# SirA minibinder: what the replacements taught

The surface covered here is a polar patch with aromatic residues set into it. One side is the loop Y17, Y18 and K19. The middle is an exposed strand running from Y122 through W124. The far side is helical: L94, W95, E98, F102 and R106 on one helix, L128, Q131 and R132 on another, with S135 at the chain's end. Any binder must satisfy both greasy side chains and charged ones, notably K19, E98, R106 and R132.

The target is the sporulation inhibitor of replication protein SirA from Halobacillus; the sequence shown may be one domain of it. In Bacillus subtilis, SirA restrains DNA replication during sporulation by acting on the initiator protein DnaA.

The binder is an 88-residue minibinder. Its strand 4 pairs with the target's exposed strand, strand 3 reaches Y18 and W95, and helix 2 lies near R106, L128 and R132.

Everything below, structures and effects on binding alike, was computed and never tested at the bench. Whether any of these designs binds is unknown.

Target sequence: MQFAVYAVKRDVTEKYYYKVDLLKRFFEECHNFSSSPIYMNQLDYITTHFSFYDWLKKIHGNHTDLKERLFDCEINYDILDGKNCCCLFQCDSLWQAERVLFQPLRMCDQTFFIIEESGEHYGWISPLISQRLLS

Starting design: MSAAEEFLQRVRDLAEENGEDEIESLEAGNQSLVVEYDLDSEMFAVEHRREDEDGDTAEEYLFASPERSDDEVEEVVYQRVQELLEEL

Each variant below was compared with the current lead, which at first was the starting design.

## S41P and D56R

The effect of S41P and D56R together on binding was predicted to be negative, so the starting design remained the current lead. In the lead, the binder's D56, on strand 4, lay against the target's Y18 and K19 and formed a salt bridge with K19. S41, in a loop, only grazed W95. The variant's interface was not predicted confidently, so its new contacts are unknown. A likely factor is charge: arginine at 56 would put a positive side chain near the positive K19.

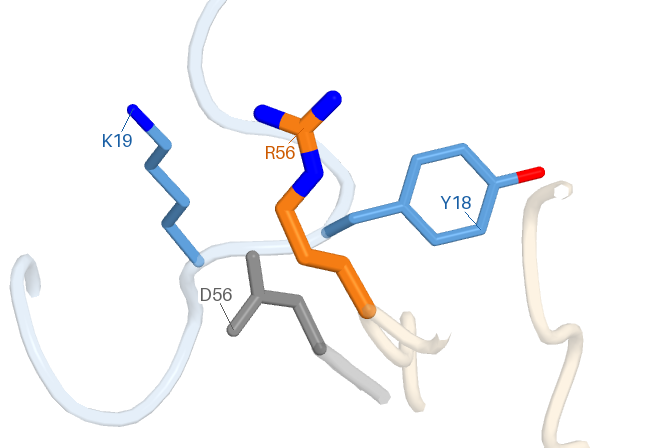
Close-up of D56R with the target's Y18 and K19; the old side chain is gray, the new one orange and the target's residues blue. The close-ups each come from a single predicted structure, whose polar contacts are dashed; the text follows the consensus of the predictions, so the two can differ.

## D56S and V73P

D56S in strand 4 and V73P in helix 2 of the binder: together they were predicted to weaken binding to the target, and the lead was kept. D56 again started with its salt bridge to K19, while V73 packed against the target's R106 and L128. No reliable interface was predicted for the variant. Serine has no charge to offer K19, and proline tends to disrupt a helix. Either could have contributed, and the pair cannot be separated.

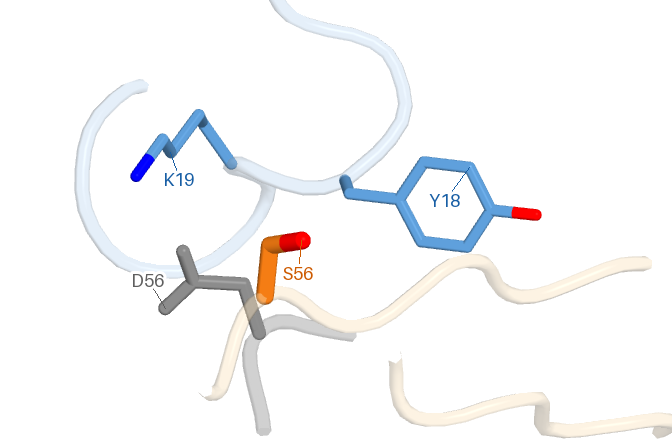
Close-up of D56S, laid onto the earlier design's pose, with the target's Y18 and K19.

## L62M and E75P

L62M and E75P vs. the current lead, on predicted binding: advantage to the current lead, which stayed in place. L62, on strand 4, packed on the target's Q131. E75, on helix 2, made a salt bridge with R132. The model gave no dependable placement for either new side chain. The more suspect replacement is E75P, since proline both removes the negative charge facing R132 and fits poorly within a helix.

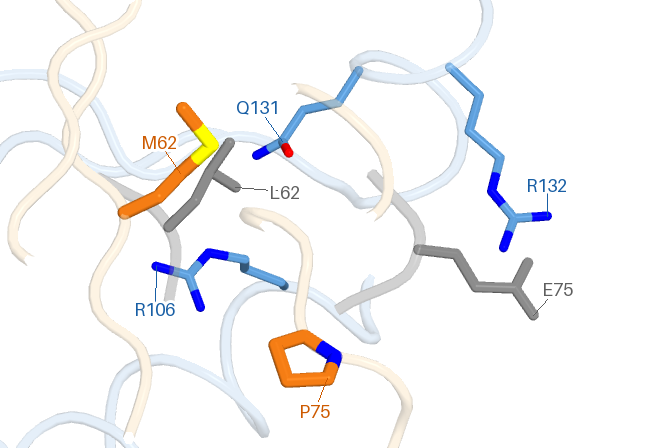
Close-up of L62M and E75P with the target's R106, Q131 and R132.

## E59A and E60D

Introducing E59A and E60D, neighbors on strand 4, gave a predicted improvement in binding, and the variant became the current lead. E59 had met the target's W124 only through a backbone-to-backbone hydrogen bond, which A59 kept. E60 had hydrogen-bonded to Y17 and S126 and packed on Y17 and W124. D60 kept both hydrogen bonds, added one to Q131, and gave up the packing on W124. The shorter acid seems to have suited this polar corner, though the share owed to each replacement is unknown.

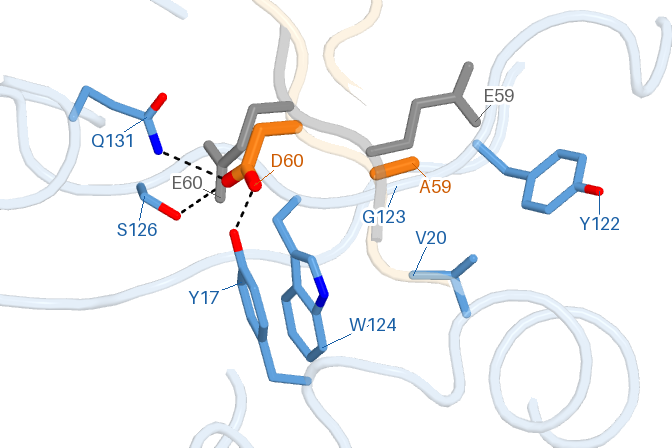
Close-up of E60D and E59A with the target's Y17, V20, Y122, G123, W124, S126 and Q131.

## D56N and Y61L

The effect of D56N and Y61L on binding was predicted to be strongly positive, and both were carried forward. On strand 4, N56 still packed on the target's Y18 but lost the salt bridge with K19. L61 kept the packing of Y61 on I114, H121, Y122 and G123, along with its backbone hydrogen bonds to R106 and W124. What disappeared was the tyrosine side chain's hydrogen bond to the backbone of Y122. On paper the variant lost polar contacts, so the contact list does not explain the large gain. One possibility is that leucine suits this mostly greasy contact without a hydroxyl to satisfy.

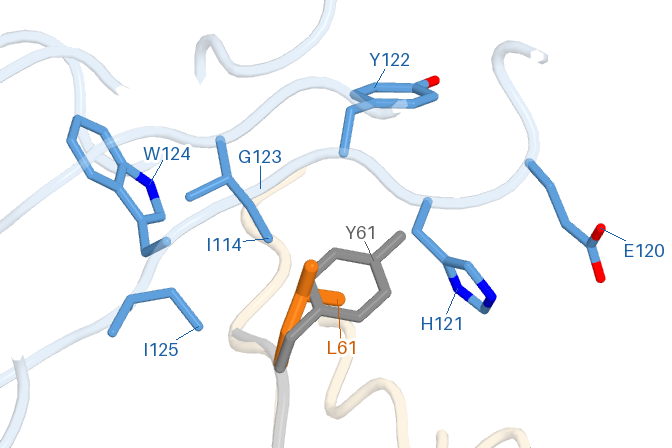
Close-up of Y61L with the target's I114, E120, H121, Y122, G123, W124 and I125.

## E51Q and R80A

E51Q in strand 3 and R80A in helix 2 of the binder: the pair was predicted to weaken binding to the target greatly, and the lead was unchanged. E51 had made only slight contact with Y18. R80 had used its side chain to hydrogen-bond to the backbone of the target's Q131. The variant had no trustworthy predicted interface. Alanine is too short and nonpolar to replace that hydrogen bond, which is a plausible part of the loss.

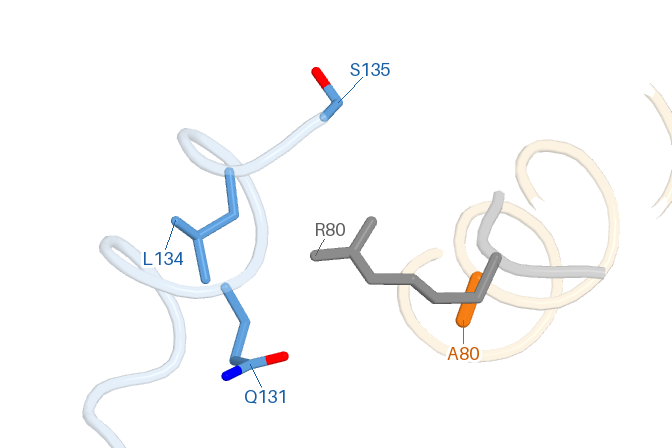
Close-up of R80A, laid onto the earlier design's pose, with the target's Q131, L134 and S135.

## E67A, D70N and Q79E

E67A, D70N and Q79E vs. the current lead, on predicted binding: a large advantage to the current lead, which was retained. E67 and D70 sit in a loop and had no steady contact with the target before or after. Q79, on helix 2, had packed on and hydrogen-bonded to S135, and E79 did neither. Hydrogen bonds from S41 to L94 and from D60 to Q131 were also lost elsewhere. The lost S135 contact may have mattered, but it looks small beside the size of the drop.

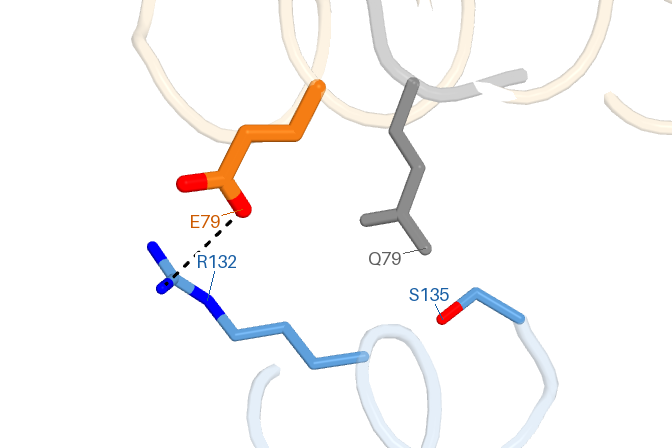
Close-up of Q79E with the target's R132 and S135.

## E51D and D60S

Introducing E51D and D60S gave a steep predicted decline in binding, and the lead stayed as it was. D51 on strand 3 grazed Y18 just as E51 had. On strand 4, D60 had hydrogen-bonded to the target's Y17, S126 and Q131; S60 kept only the bond to Y17. Serine is smaller and uncharged, so it probably served this polar corner less well. A backbone hydrogen bond from L61 to R106 was lost too, while V76 gained packing on R132.

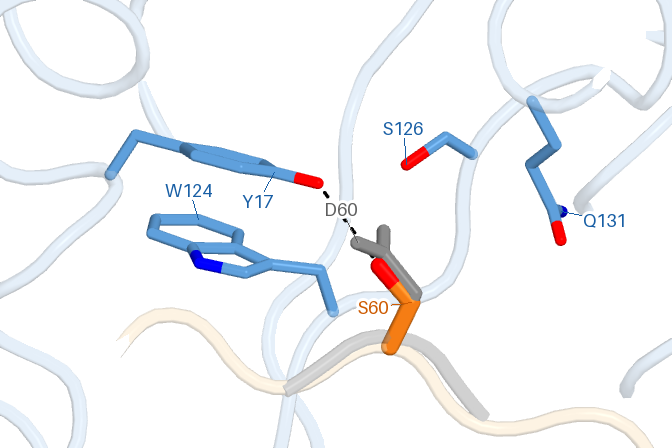
Close-up of D60S with the target's Y17, W124, S126 and Q131.

## A58Y, A59M and D60V

The effect of A58Y, A59M and D60V on binding was predicted to be strongly negative, and none was carried forward. These are three consecutive positions on strand 4. A58 had packed on the target's Y17 and Y18, A59 on V20, and D60 had held its three hydrogen bonds. The variant's contacts could not be predicted with confidence. Valine cannot hydrogen-bond through its side chain, and two alanines became much bulkier, so lost polarity and crowding are both reasonable suspects.

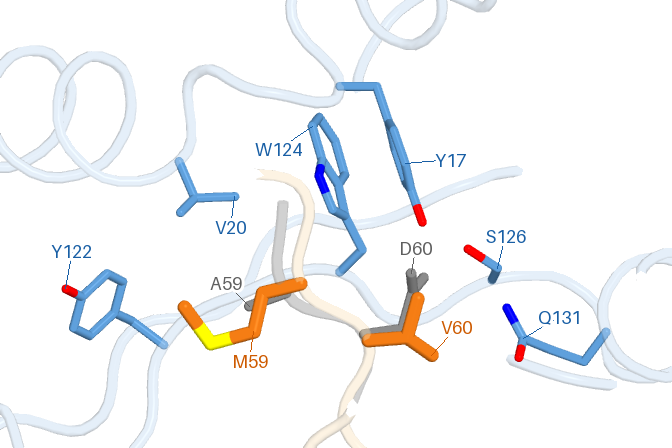
Close-up of A59M and D60V, laid onto the earlier design's pose, with the target's Y17, V20, Y122, W124, S126 and Q131.

## D52L and R80F

D52L in strand 3 and R80F in helix 2 of the binder: the two were predicted to weaken binding to the target severely, leaving the lead in place. L52 packed on Y18 as D52 had. F80 only brushed Q131, and the hydrogen bond from R80 to that residue's backbone was gone. Phenylalanine is large but has no polar group to restore it, which probably hurt. Hydrogen bonds from D60 to S126 and from L61 to R106 were lost as well.

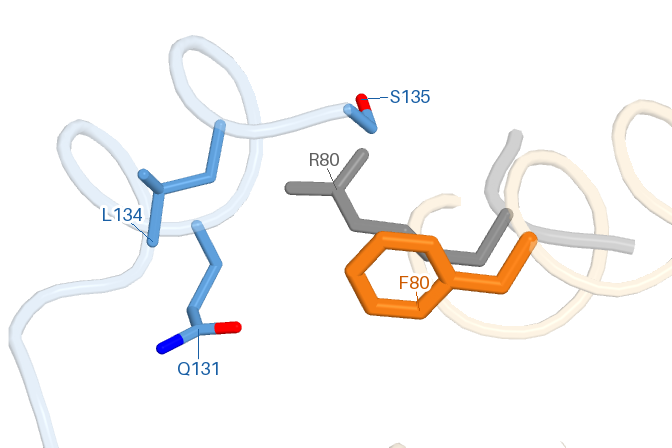
Close-up of R80F with the target's Q131, L134 and S135.

## A58R and L61S

A58R and L61S vs. the current lead, on predicted binding: a large advantage to the current lead, which was kept. A58 had packed on the target's Y17 and Y18. L61 had covered I114, H121, Y122 and G123 on the exposed strand and its surroundings. No confident arrangement was predicted for the replacements. Serine is small and polar, so it would be expected to fill the greasy contact of L61 poorly, though A58R may share the blame.

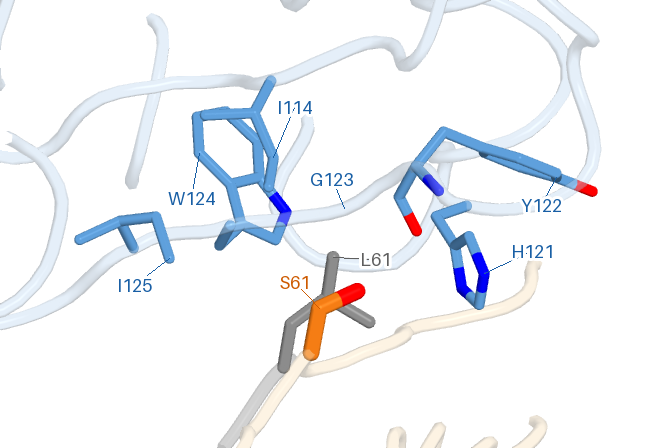
Close-up of L61S with the target's I114, H121, Y122, G123, W124 and I125.

## M43F and N56V

Introducing M43F and N56V gave a marked predicted decline in binding, so the lead did not change. M43, on strand 3, had packed on the target's W95 and E98, and N56, on strand 4, had packed on Y18. The variant's interface was not resolved with confidence. Valine removes the polar group at 56, and phenylalanine is more rigid than methionine. The contacts do not show which change mattered.

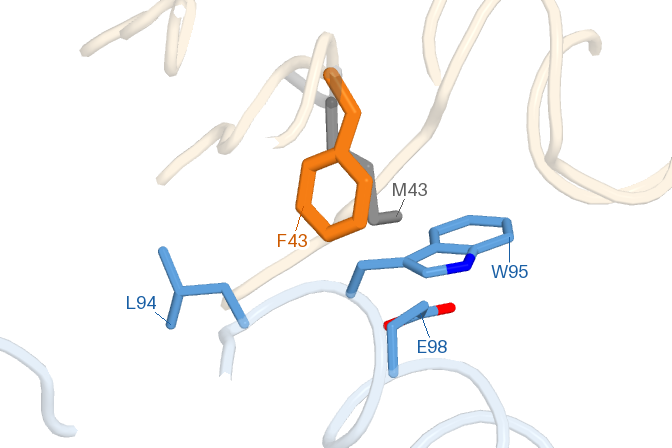
Close-up of M43F with the target's L94, W95 and E98.

## D70N and V73E

The effect of D70N and V73E on binding was predicted to be positive, and the variant became the current lead. N70, in the loop, touched nothing on the target, as before. On helix 2, V73 had only skimmed E98, R106 and L128. E73 formed a salt bridge with R106 and packed on L128, at the cost of sitting near the like-charged E98. The attraction to R106 probably outweighed that repulsion. Elsewhere, S41 gained a hydrogen bond to the backbone of W95, while D60 lost its bonds to S126 and Q131.

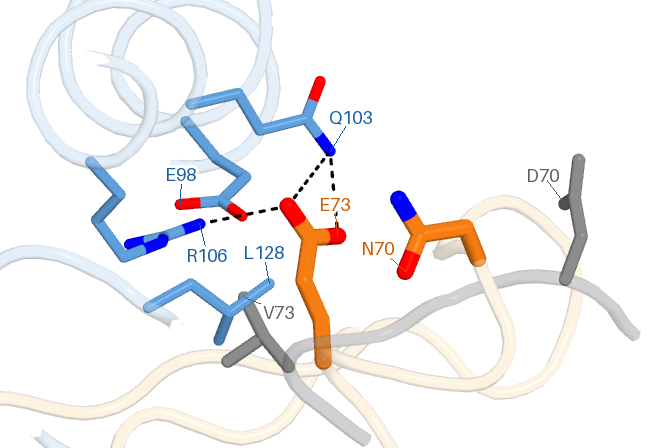
Close-up of V73E and D70N with the target's E98, Q103, R106 and L128.

## S41W, M43K and A59R

S41W, M43K and A59R, in a loop, strand 3 and strand 4 of the binder: the trio was predicted to weaken binding to the target heavily, and the lead was retained. W41 packed on S93 and W95 but lost the hydrogen bonds S41 had made to the backbone of L94 and W95. K43 kept W95 but lost its contacts with L94 and E98. R59 actually gained packing and a hydrogen bond at Y122. Those gains did not rescue the variant, perhaps because polar and greasy contacts around W95 were lost together.

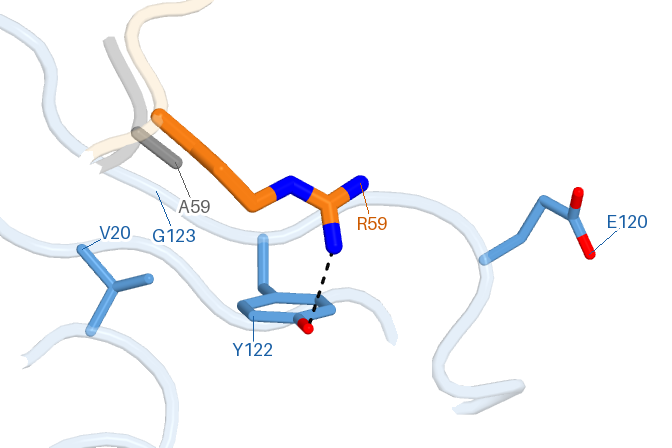
Close-up of A59R with the target's V20, E120, Y122 and G123.

## R49G, R50N and E83I

R49G, R50N and E83I vs. the current lead, on predicted binding: a large advantage to the current lead, which stayed. On strand 3, R50 had packed firmly on the target's Y18, whereas N50 made only light contact with Y17 and Y18. R49 and E83 had grazed Y122 and S135, and their replacements touched nothing steadily. The shorter asparagine probably covered the tyrosine less well. N56 also lost its packing on Y18, so contact with that residue thinned at two positions.

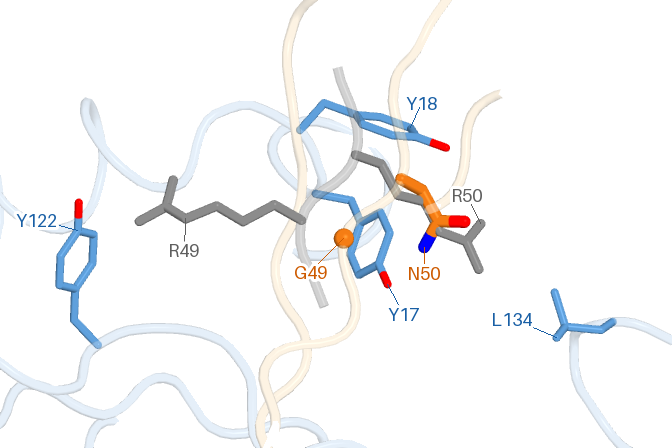
Close-up of R50N and R49G with the target's Y17, Y18, Y122 and L134.

## E75A, Y78R and Q79E

Introducing E75A, Y78R and Q79E on helix 2 gave a predicted improvement in binding, and all three were carried forward. E75 and Y78 had no steady contact in the lead; A75 then just reached R132, and R78 touched nothing. Q79 had only grazed S135, whereas E79 packed on R132 and formed a salt bridge with it. That opposite-charge pairing is the likeliest reason for the gain. The same Q79E had made no such contact in its earlier company, so its value appears to depend on its surroundings.

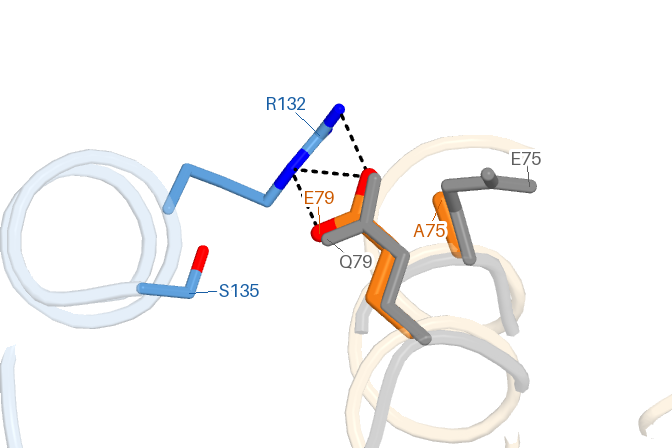
Close-up of Q79E and E75A with the target's R132 and S135.

## S69R and R80L

The effect of S69R and R80L on binding was predicted to be strongly negative, and the lead held. S69, in a loop, had lightly touched W95, E98 and Q103, and R69 kept no steady contact. L80 lost the side-chain hydrogen bond that R80 had made to the backbone of Q131. Leucine cannot replace it, a plausible cause of the drop. L61 and F63 each regained a packing contact, on I114 and E98, without offsetting the loss.

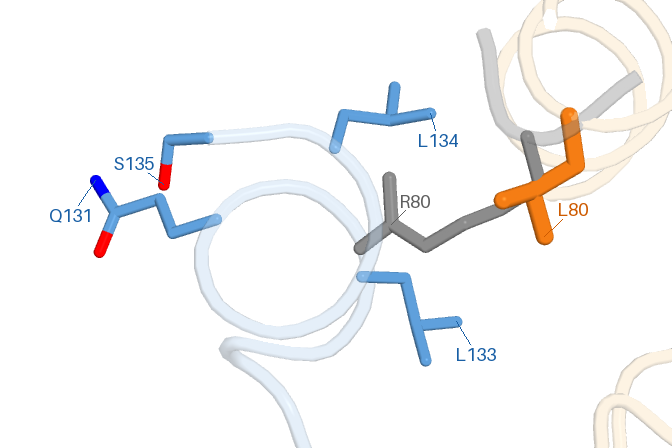
Close-up of R80L with the target's Q131, L133, L134 and S135.

## T57M and L61W

T57M and L61W, both in strand 4 of the binder: the pair was predicted to weaken binding to the target, and the lead was kept. M57 held its backbone hydrogen bonds to the target but lost the packing of T57 on V20. W61 added packing on I114 and H121 and a hydrogen bond to the backbone of Y122. More contacts, then, came with a worse prediction. The list does not explain this; the bulk of tryptophan may carry a cost that contacts alone do not show.

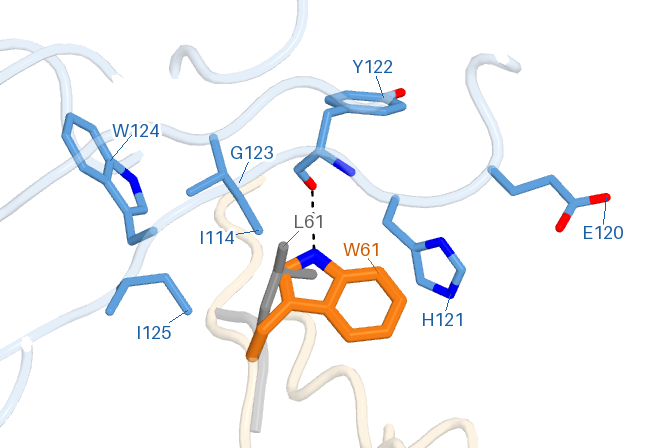
Close-up of L61W with the target's I114, E120, H121, Y122, G123, W124 and I125.

## The final design

The last lead was the best design overall, with predicted binding far better than the starting design's. It carries D56N, E59A, E60D, Y61L, D70N, V73E, E75A, Y78R and Q79E.

Final design: MSAAEEFLQRVRDLAEENGEDEIESLEAGNQSLVVEYDLDSEMFAVEHRREDEDGNTAADLLFASPERSNDEEEAVVRERVQELLEEL

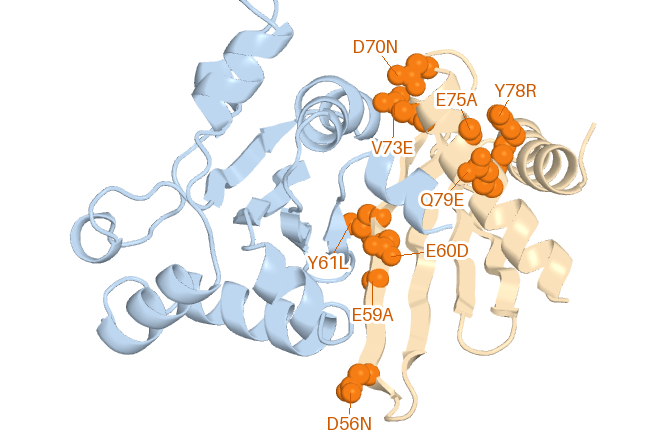
The whole final complex, with the target pale blue, the binder pale orange and the side chains that differ from the start shown as orange spheres.

## What this target wants from a binder

Every variant combined at least two replacements, so these lessons are what the predictions favor, not proven effects of single residues.

Strand 4 carries the center of the interface. Its backbone pairs with the target at Y18, V20 and W124, and its side chains need to fit closely. Position 61 favored leucine: serine and tryptophan both came with losses, and leucine replaced tyrosine in a strongly improved variant. Position 60 favored aspartate, a short acid facing Y17, over serine or valine. Small alanines at 58 and 59 fared better than the bulky side chains tried there. At 56, asparagine against Y18 and K19 did best, while arginine, serine and valine all appeared in losing variants.

Helix 2 needs charge in the right places. Glutamate at 73 can pair with R106, and glutamate at 79 with R132, although the latter helped only in the right company. Arginine at 80 looks worth keeping for its hydrogen bond to the backbone of Q131: alanine, phenylalanine and leucine all came with large predicted losses. Proline at 73 or 75 is best avoided.

Around W95, the predictions favored keeping S41, for its side-chain hydrogen bonds to the backbone, and the flexible, greasy M43. On strand 3, R50 is worth keeping for its cover of Y18.

Finally, adding contacts is not enough. Larger side chains at 59 and 61 touched more of the target in variants that were still predicted to bind less well. Fit and matched charge are the better guides.